# Nanobody design against a YlxR domain-containing protein

A glutamate juts from a helix of the target, a YlxR domain-containing protein from the Terrabacteria group. Other acidic side chains surround it, and beside it lie a hydrophobic patch and an exposed strand edge.

Target sequence: MKTKKVPLRVCAGCQEQKPKKELLRIVRTPDDLVEIDRTGKKSGRGVYVCADRECLDKAYKEHRLERSLKTKVSEEIYEELRGRLE

Starting nanobody: QVQLQESGGGLVQAGGSLRLSCTTSGFTSSIFAVSWFRQAPGEEREFVGAIRVSIGKTYYADSVKGRFTISRDNAKNTFYLQMNSLKTEDTAVYYCAAALSIPLNISIERHYNYWGQGTQVTVSS

Predicted structure:
Amino acid sequence: MKTKKVPLRVCAGCQEQKPKKELLRIVRTPDDLVEIDRTGKKSGRGVYVCADRECLDKAYKEHRLERSLKTKVSEEIYEELRGRLE
Amino acid sequence: QVQLQESGGGLVQAGGSLRLSCTTSGFTSSIFAVSWFRQAPGEEREFVGAIRVSIGKTYYADSVKGRFTISRDNAKNTFYLQMNSLKTEDTAVYYCAAALSIPLNISIERHYNYWGQGTQVTVSS
Repeated sequence: MKTKKVPLRVCAGCQEQKPKKELLRIVRTPDDLVEIDRTGKKSGRGVYVCADRECLDKAYKEHRLERSLKTKVSEEIYEELRGRLE
Repeated sequence: QVQLQESGGGLVQAGGSLRLSCTTSGFTSSIFAVSWFRQAPGEEREFVGAIRVSIGKTYYADSVKGRFTISRDNAKNTFYLQMNSLKTEDTAVYYCAAALSIPLNISIERHYNYWGQGTQVTVSS
């Protein structure tokens, strides 16, 4: 019996591998917009985080959002992302 | 569906005041920012000011600081640009724009995906 393959990604917060469907993708689009990409289909550089504040906070504090998106992530951008988790 | 519509433009004498309105409709997601840009004939479109919708913080170009004020009426999805102490160099087509995503720089026009059609402001001496 073959098991189903589920795409895995690493959360930038806790750094654990998880099914992609359990993670949120934060994307920097080609137009330099930062978005939460709920479909996984948006163009641009992306980073995956667990859908909770603790992982987002850690990814931000440790500069992993900035590294993956290759841009500064100001406190204002981070606060907006944090609010959009809810 | 998504619409931004400006109104309130017109002819005004230097030193006068004018209030522009920007009405938003058809948005299903939260708006991060609403901004005003302007374009004089033969010039590139330039940033005038913006408001972050969630917290109400405003930003202004140096050329309009102290003279222009952005505000909003949450009940009617309307944003205002109050223009005081108008000068002839303020003559331009004024556009409102909205960002649903989070632009890296609030003052750069290509970071805004939704635009109104523009309203003419003419300041005579």

That glutamate is the target's Glu80. Numbering runs sequentially along each chain and follows no antibody scheme. Every structure here, and every gain, loss or tie, is computed rather than measured.

1. The first step changes CDR3 isoleucine 102 to asparagine and histidine 111 to tyrosine. Ile102 pairs backbones with target Val34 and touches Ile77, Glu80 and Leu81; His111 rests on target Asp32 and Leu33. The variant is expected to be a weaker binder than the start. No reliable pose emerges, though a polar amide may suit the hydrophobic patch poorly.

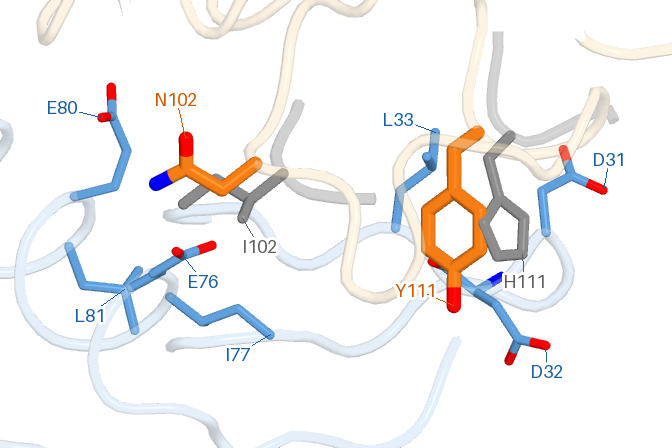
Isoleucine 102 to asparagine and histidine 111 to tyrosine, overlaid on the earlier pose, with old side chains gray, new ones orange, and target residues including Leu33, Ile77 and Leu81 blue. These views use one predicted model apiece and draw its polar contacts as dashes; the text goes by what most predictions agree on, which may be fewer bonds.

2. Serine 30 to aspartate alters a CDR1 residue that grazes target Arg84, and isoleucine 102 to leucine alters the hydrophobic contact. Predicted binding is about the same, so the starting design stays. Asp30 forms a salt bridge with Arg84 and Leu102 keeps isoleucine's partners, but binder Arg52 loses its bridge to Glu80, perhaps cancelling any gain.

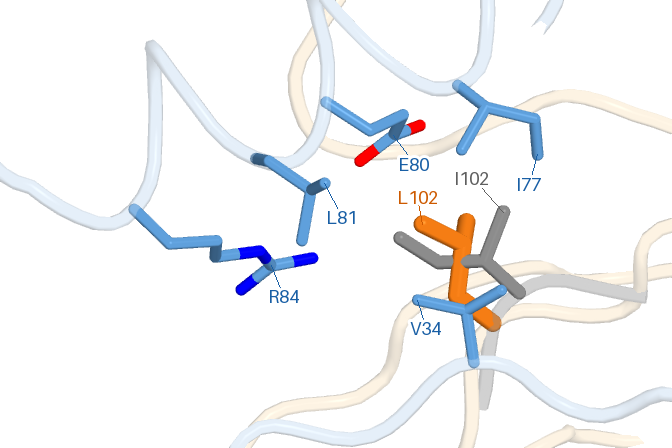
Isoleucine 102 to leucine among target Val34, Ile77 and Leu81.

3. Next come serine 54 to arginine in CDR2 and serine 101 to arginine in CDR3. Ser54 hardly reaches target Glu80; Ser101 touches target Leu33 and hydrogen-bonds to Glu35. This is expected to be a much stronger binder and becomes the best design so far. Arg54 forms a salt bridge with Glu80 and lies against target Gly83, while Arg101 bridges to Glu35. Positive charge probably suits this acidic surface.

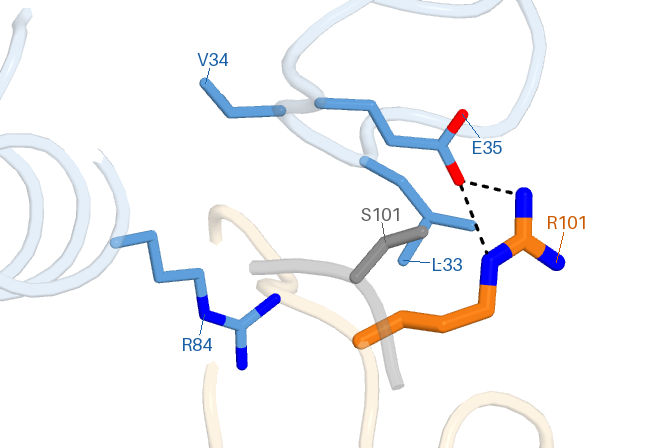
Serine 101 to arginine beside target Leu33 and Glu35.

4. Arginine 54 to histidine accompanies leucine 100 to tyrosine in CDR3. Arg54 bridges to target Glu80, and Leu100's backbone hydrogen-bonds to target Arg84. A much weaker binder is expected. Neither new residue holds a steady contact, and histidine is probably too short and too weakly charged to replace arginine.

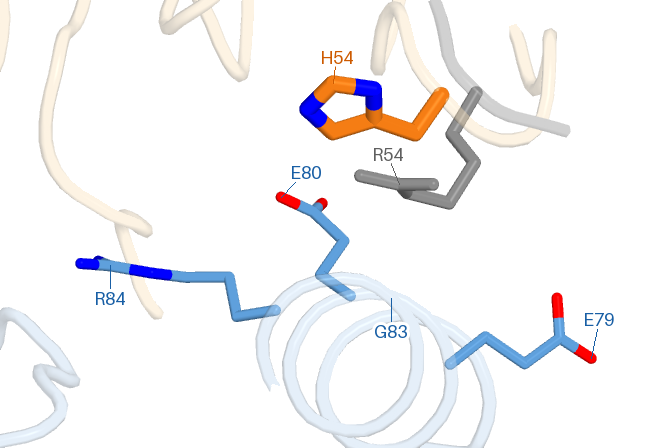
Arginine 54 to histidine near target Glu80 and Gly83.

5. The same positions, facing target Glu80 and Arg84, now change from arginine 54 to tyrosine and leucine 100 to aspartate. The result is expected to be a weaker binder. Tyr54 touches target Glu80 and Gly83 and makes a backbone hydrogen bond, while Asp100 has no lasting contact. The missing salt bridge is a plausible cause.

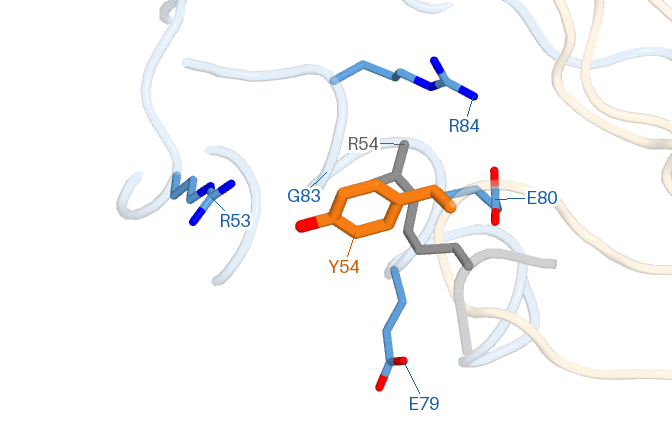
Arginine 54 to tyrosine near target Glu80, Gly83 and Arg84.

6. This step changes arginine 101 to serine and histidine 111 to tyrosine. Arg101 bridges to target Glu35, and His111 now hydrogen-bonds to the side chain and backbone of target Asp31. The variant is expected to be a much weaker binder. Ser101 hydrogen-bonds to Glu35, and Tyr111 merely leans on target Asp32 and Leu33. Losing either the charge pair or the Asp31 bonds could be responsible.

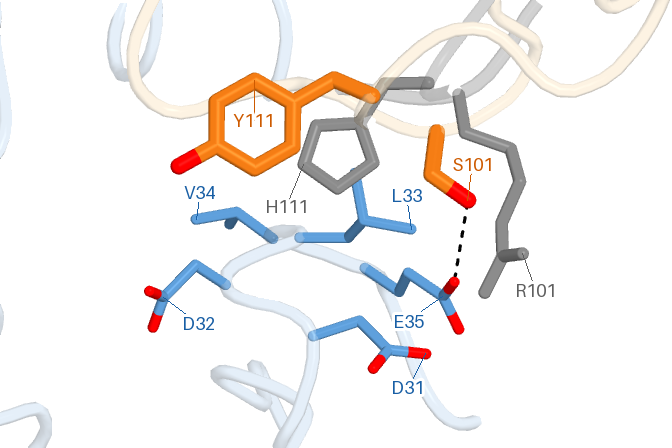
Histidine 111 to tyrosine and arginine 101 to serine along target Asp31 through Glu35.

7. Tyrosine 59 to tryptophan in CDR2 comes with leucine 104 to asparagine in CDR3. Tyr59 brushes target Glu76; Leu104 nestles among target Arg28, Val34 and Thr71 and pairs backbones with Asp32. The expectation is a much weaker binder. The pose is uncertain, so lost hydrophobic packing or crowding by tryptophan can only be suspected.

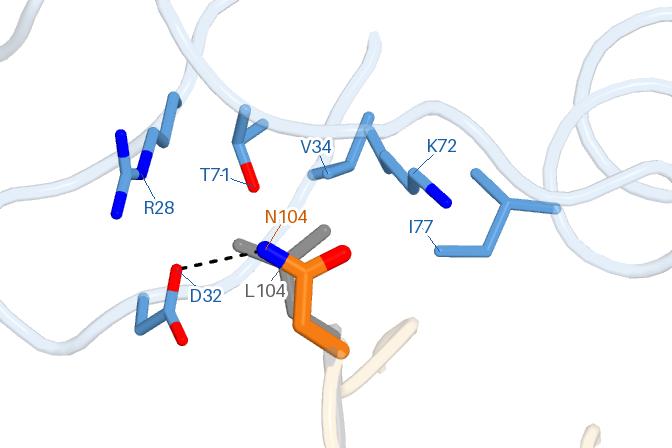
Leucine 104 to asparagine among target Arg28, Asp32, Val34 and Thr71.

8. The changes are phenylalanine 32 to threonine in CDR1 and arginine 52 to histidine in CDR2. Phe32 lies against target Glu80; Arg52 bridges to it and bonds to the backbone of target Glu76. This is expected to be a stronger binder, and both changes carry forward. Thr32 keeps the Glu80 contact and hydrogen-bonds to target Arg84, His52 touches Glu76, and binder Arg54 and Ile55 reach target Glu79. Smaller side chains may let the loops settle against the helix.

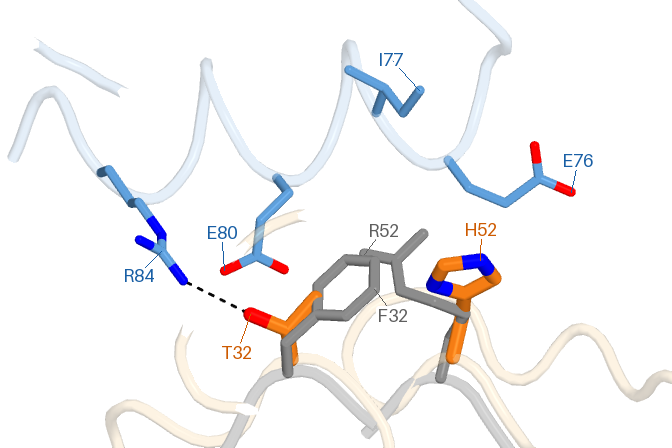
Arginine 52 to histidine and phenylalanine 32 to threonine facing target Glu76, Glu80 and Arg84.

9. Threonine 32 to serine is paired with leucine 100 to aspartate. Thr32 touches target Glu80, and both old residues hydrogen-bond to target Arg84, Leu100 through its backbone. Expected to be a stronger binder, this becomes the best design so far. Ser32 gives up its Arg84 bond, Asp100 keeps the backbone bond, and binder Ser30 gains one. Negative charge near Arg84 may help, although no salt bridge appears and Asp100 also featured in the setback of step 5.

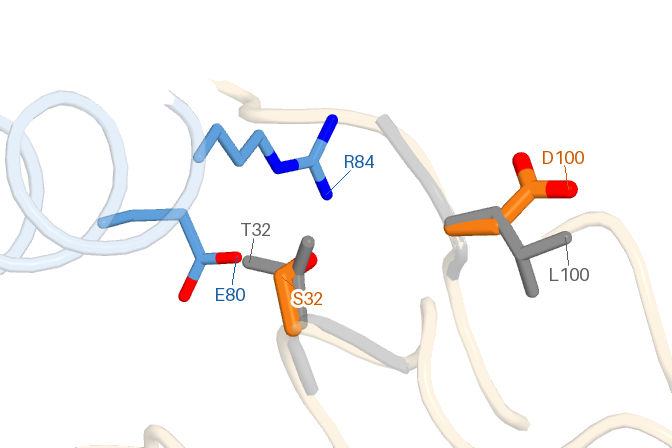
Threonine 32 to serine and leucine 100 to aspartate near target Glu80 and Arg84.

10. Serine 32 to glycine comes with tyrosine 59 to tryptophan. Ser32 touches target Glu80, and Tyr59 now hydrogen-bonds to target Glu76. A much weaker binder is expected. As with Trp59 before, no dependable pose emerges, which casts suspicion on the larger ring, though glycine could also loosen CDR1.

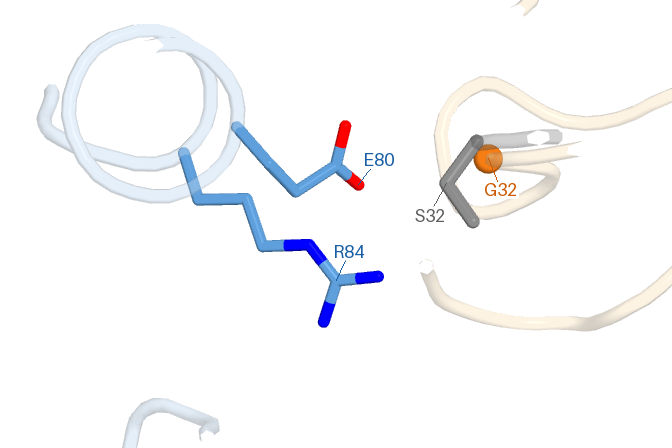
Serine 32 to glycine near target Glu80 and Arg84.

11. This step changes serine 32 to histidine and arginine 54 to tryptophan, both at contacts with target Glu80. The variant is expected to be a much weaker binder. His32 hydrogen-bonds to target Glu80 and Arg84, and Trp54 covers Glu80 and Gly83. These additions apparently cannot repay the lost salt bridges from Arg54 to Glu80 and from binder Arg110 to target Asp31.

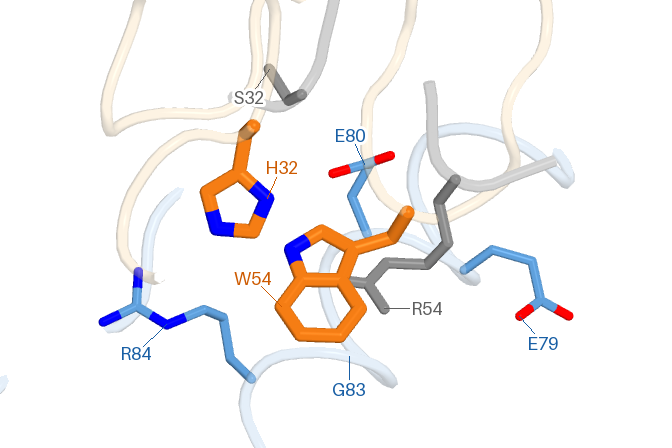
Arginine 54 to tryptophan and serine 32 to histidine beside target Glu80, Gly83 and Arg84.

12. Leucine 104 to glycine and histidine 111 to leucine follow. Leu104 fills the space by target Arg28, Val34 and Thr71; His111 bonds to target Asp31. The pair is expected to give a much weaker binder. Gly104 retains only the backbone pairing, Leu111 touches Asp31 without hydrogen bonds, and binder Arg110 loses its bridge. Both lost packing and lost polar contacts probably matter.

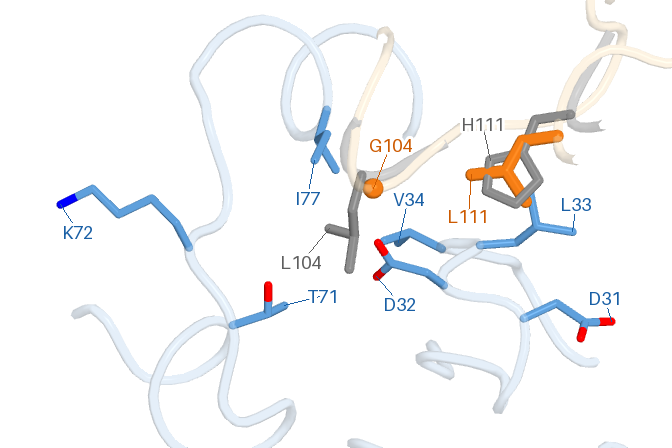
Leucine 104 to glycine and histidine 111 to leucine near target Asp31, Val34 and Thr71.

13. Arginine 54 to serine joins isoleucine 102 to leucine. Arg54 spans target Glu79, Glu80 and Gly83, and Ile102 sits on the hydrophobic patch. This is expected to be a much weaker binder. Ser54 offers Glu80 a hydrogen bond in place of a salt bridge, and Leu102 loses touch with target Ile77; either could contribute.

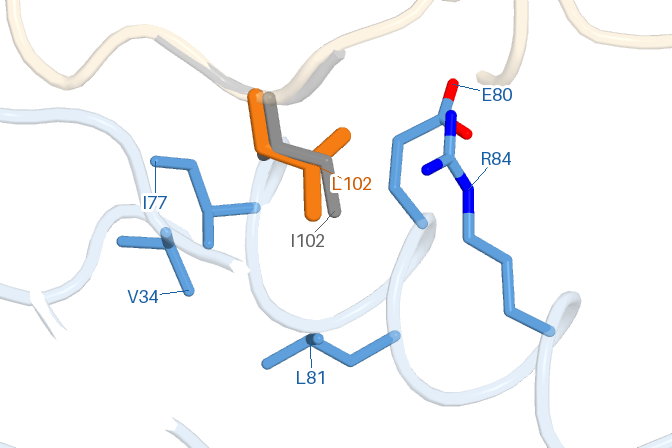
Isoleucine 102 to leucine beside target Val34, Ile77 and Leu81.

14. Arginine 54 to serine now accompanies lysine 57 to arginine in CDR2. The old residues form salt bridges with target Glu80 and Glu76, respectively. A weaker binder is expected. Arg57 bridges to both target Glu75 and Glu76, but Ser54 only skims the helix, suggesting that charge pairing elsewhere does not replace Arg54.

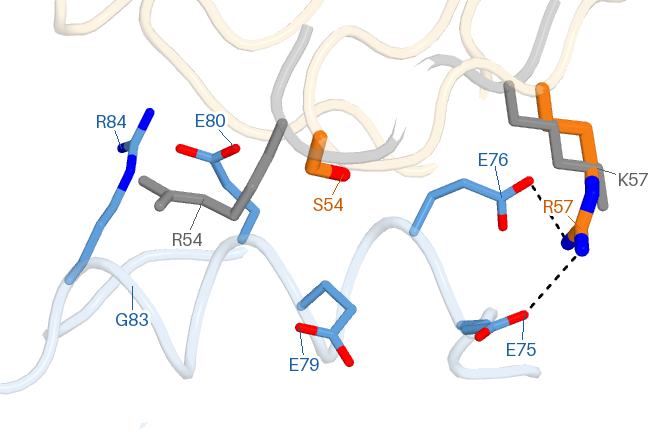
Arginine 54 to serine and lysine 57 to arginine along target Glu75, Glu76 and Glu80.

15. Histidine 52 to threonine is combined with isoleucine 102 to leucine. His52 rests on target Glu76, and Ile102's partners include target Val34, Ile77 and Leu81. The variant is expected to be a weaker binder. Thr52 still touches Glu76, but Leu102 again misses Ile77 and binder Arg54 leaves target Gly83. Isoleucine's shape may fit better here, though leucine kept the Ile77 contact in step 2.

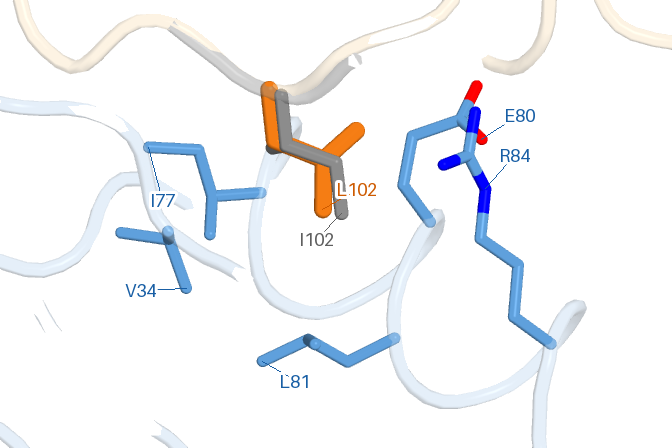
Isoleucine 102 to leucine with target Val34, Ile77, Glu80 and Leu81.

16. Histidine 52 to arginine comes with isoleucine 108 to valine in CDR3. His52 touches target Glu76; Ile108 has no regular target partner. An equally strong binder, more or less, is expected, and the best design so far stands. Arg52 touches Glu76 without recovering its earlier Glu80 bridge, and Val108 makes no steady contact, which may explain the tie.

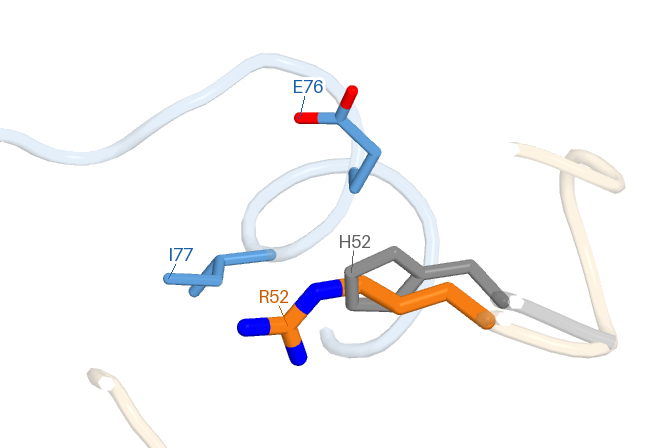
Histidine 52 to arginine beside target Glu76 and Ile77.

17. Serine 30 to glutamate accompanies arginine 54 to tyrosine. Ser30's backbone bonds to target Arg84, and Arg54 bridges to target Glu80. The result is expected to be a much weaker binder. Glu30 keeps the backbone bond and Tyr54 keeps the packing, but the Glu80 bridge disappears, as do the bonds from binder Arg110 and His111 to the side chain of target Asp31. Making the binder more negative probably hurts at this acidic site.

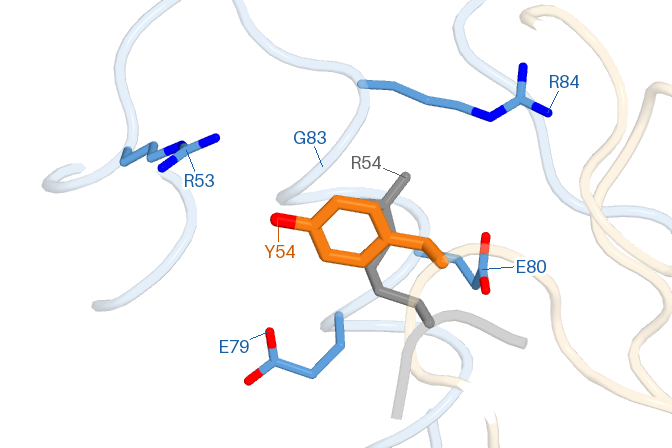
Arginine 54 to tyrosine against target Glu79, Glu80 and Gly83.

The best design overall comes from step 9 and is expected to be a much stronger binder than the start. It carries phenylalanine 32 to serine, arginine 52 to histidine, serine 54 to arginine, leucine 100 to aspartate and serine 101 to arginine, and its interface is predicted with confidence.

Final nanobody: QVQLQESGGGLVQAGGSLRLSCTTSGFTSSISAVSWFRQAPGEEREFVGAIHVRIGKTYYADSVKGRFTISRDNAKNTFYLQMNSLKTEDTAVYYCAAADRIPLNISIERHYNYWGQGTQVTVSS

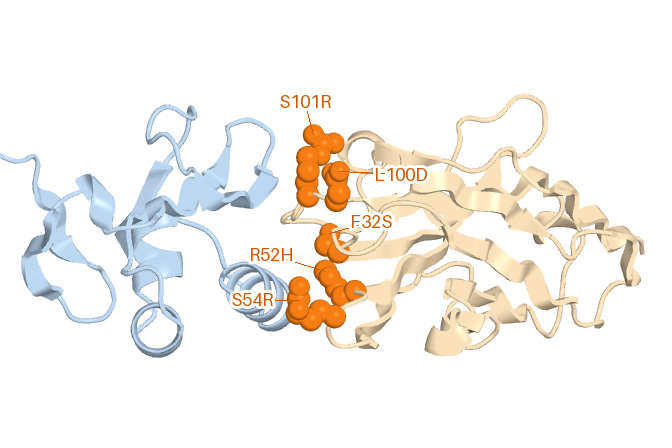
The whole final complex, with the target pale blue, the binder pale orange, and side chains that differ from the start as orange spheres.

Because changes came in pairs, the role of each position is an inference. Along the target's acidic helix, the predictions favor arginine at binder position 54 to pair with Glu80, supported by binder Lys57 and Tyr59 at target Glu76. A small polar side chain suits position 32, and position 52 appears to accept histidine or arginine.

In CDR3, they favor the aliphatic Ile102 and Leu104, whose backbones pair with the target strand while their side chains cover its hydrophobic patch. Binder Arg110 and His111 supply charge and hydrogen bonds to target Asp31. Asp100 and Arg101 also belong to the favored design, although in its model Arg101 rests on target Leu33 without the earlier Glu35 bridge. The predictions argue against neutral replacements for Arg54, asparagine at 102 or 104, glycine at 32 or 104, tryptophan at 59, and side chains at 111 that abandon the hydrogen bonds to Asp31.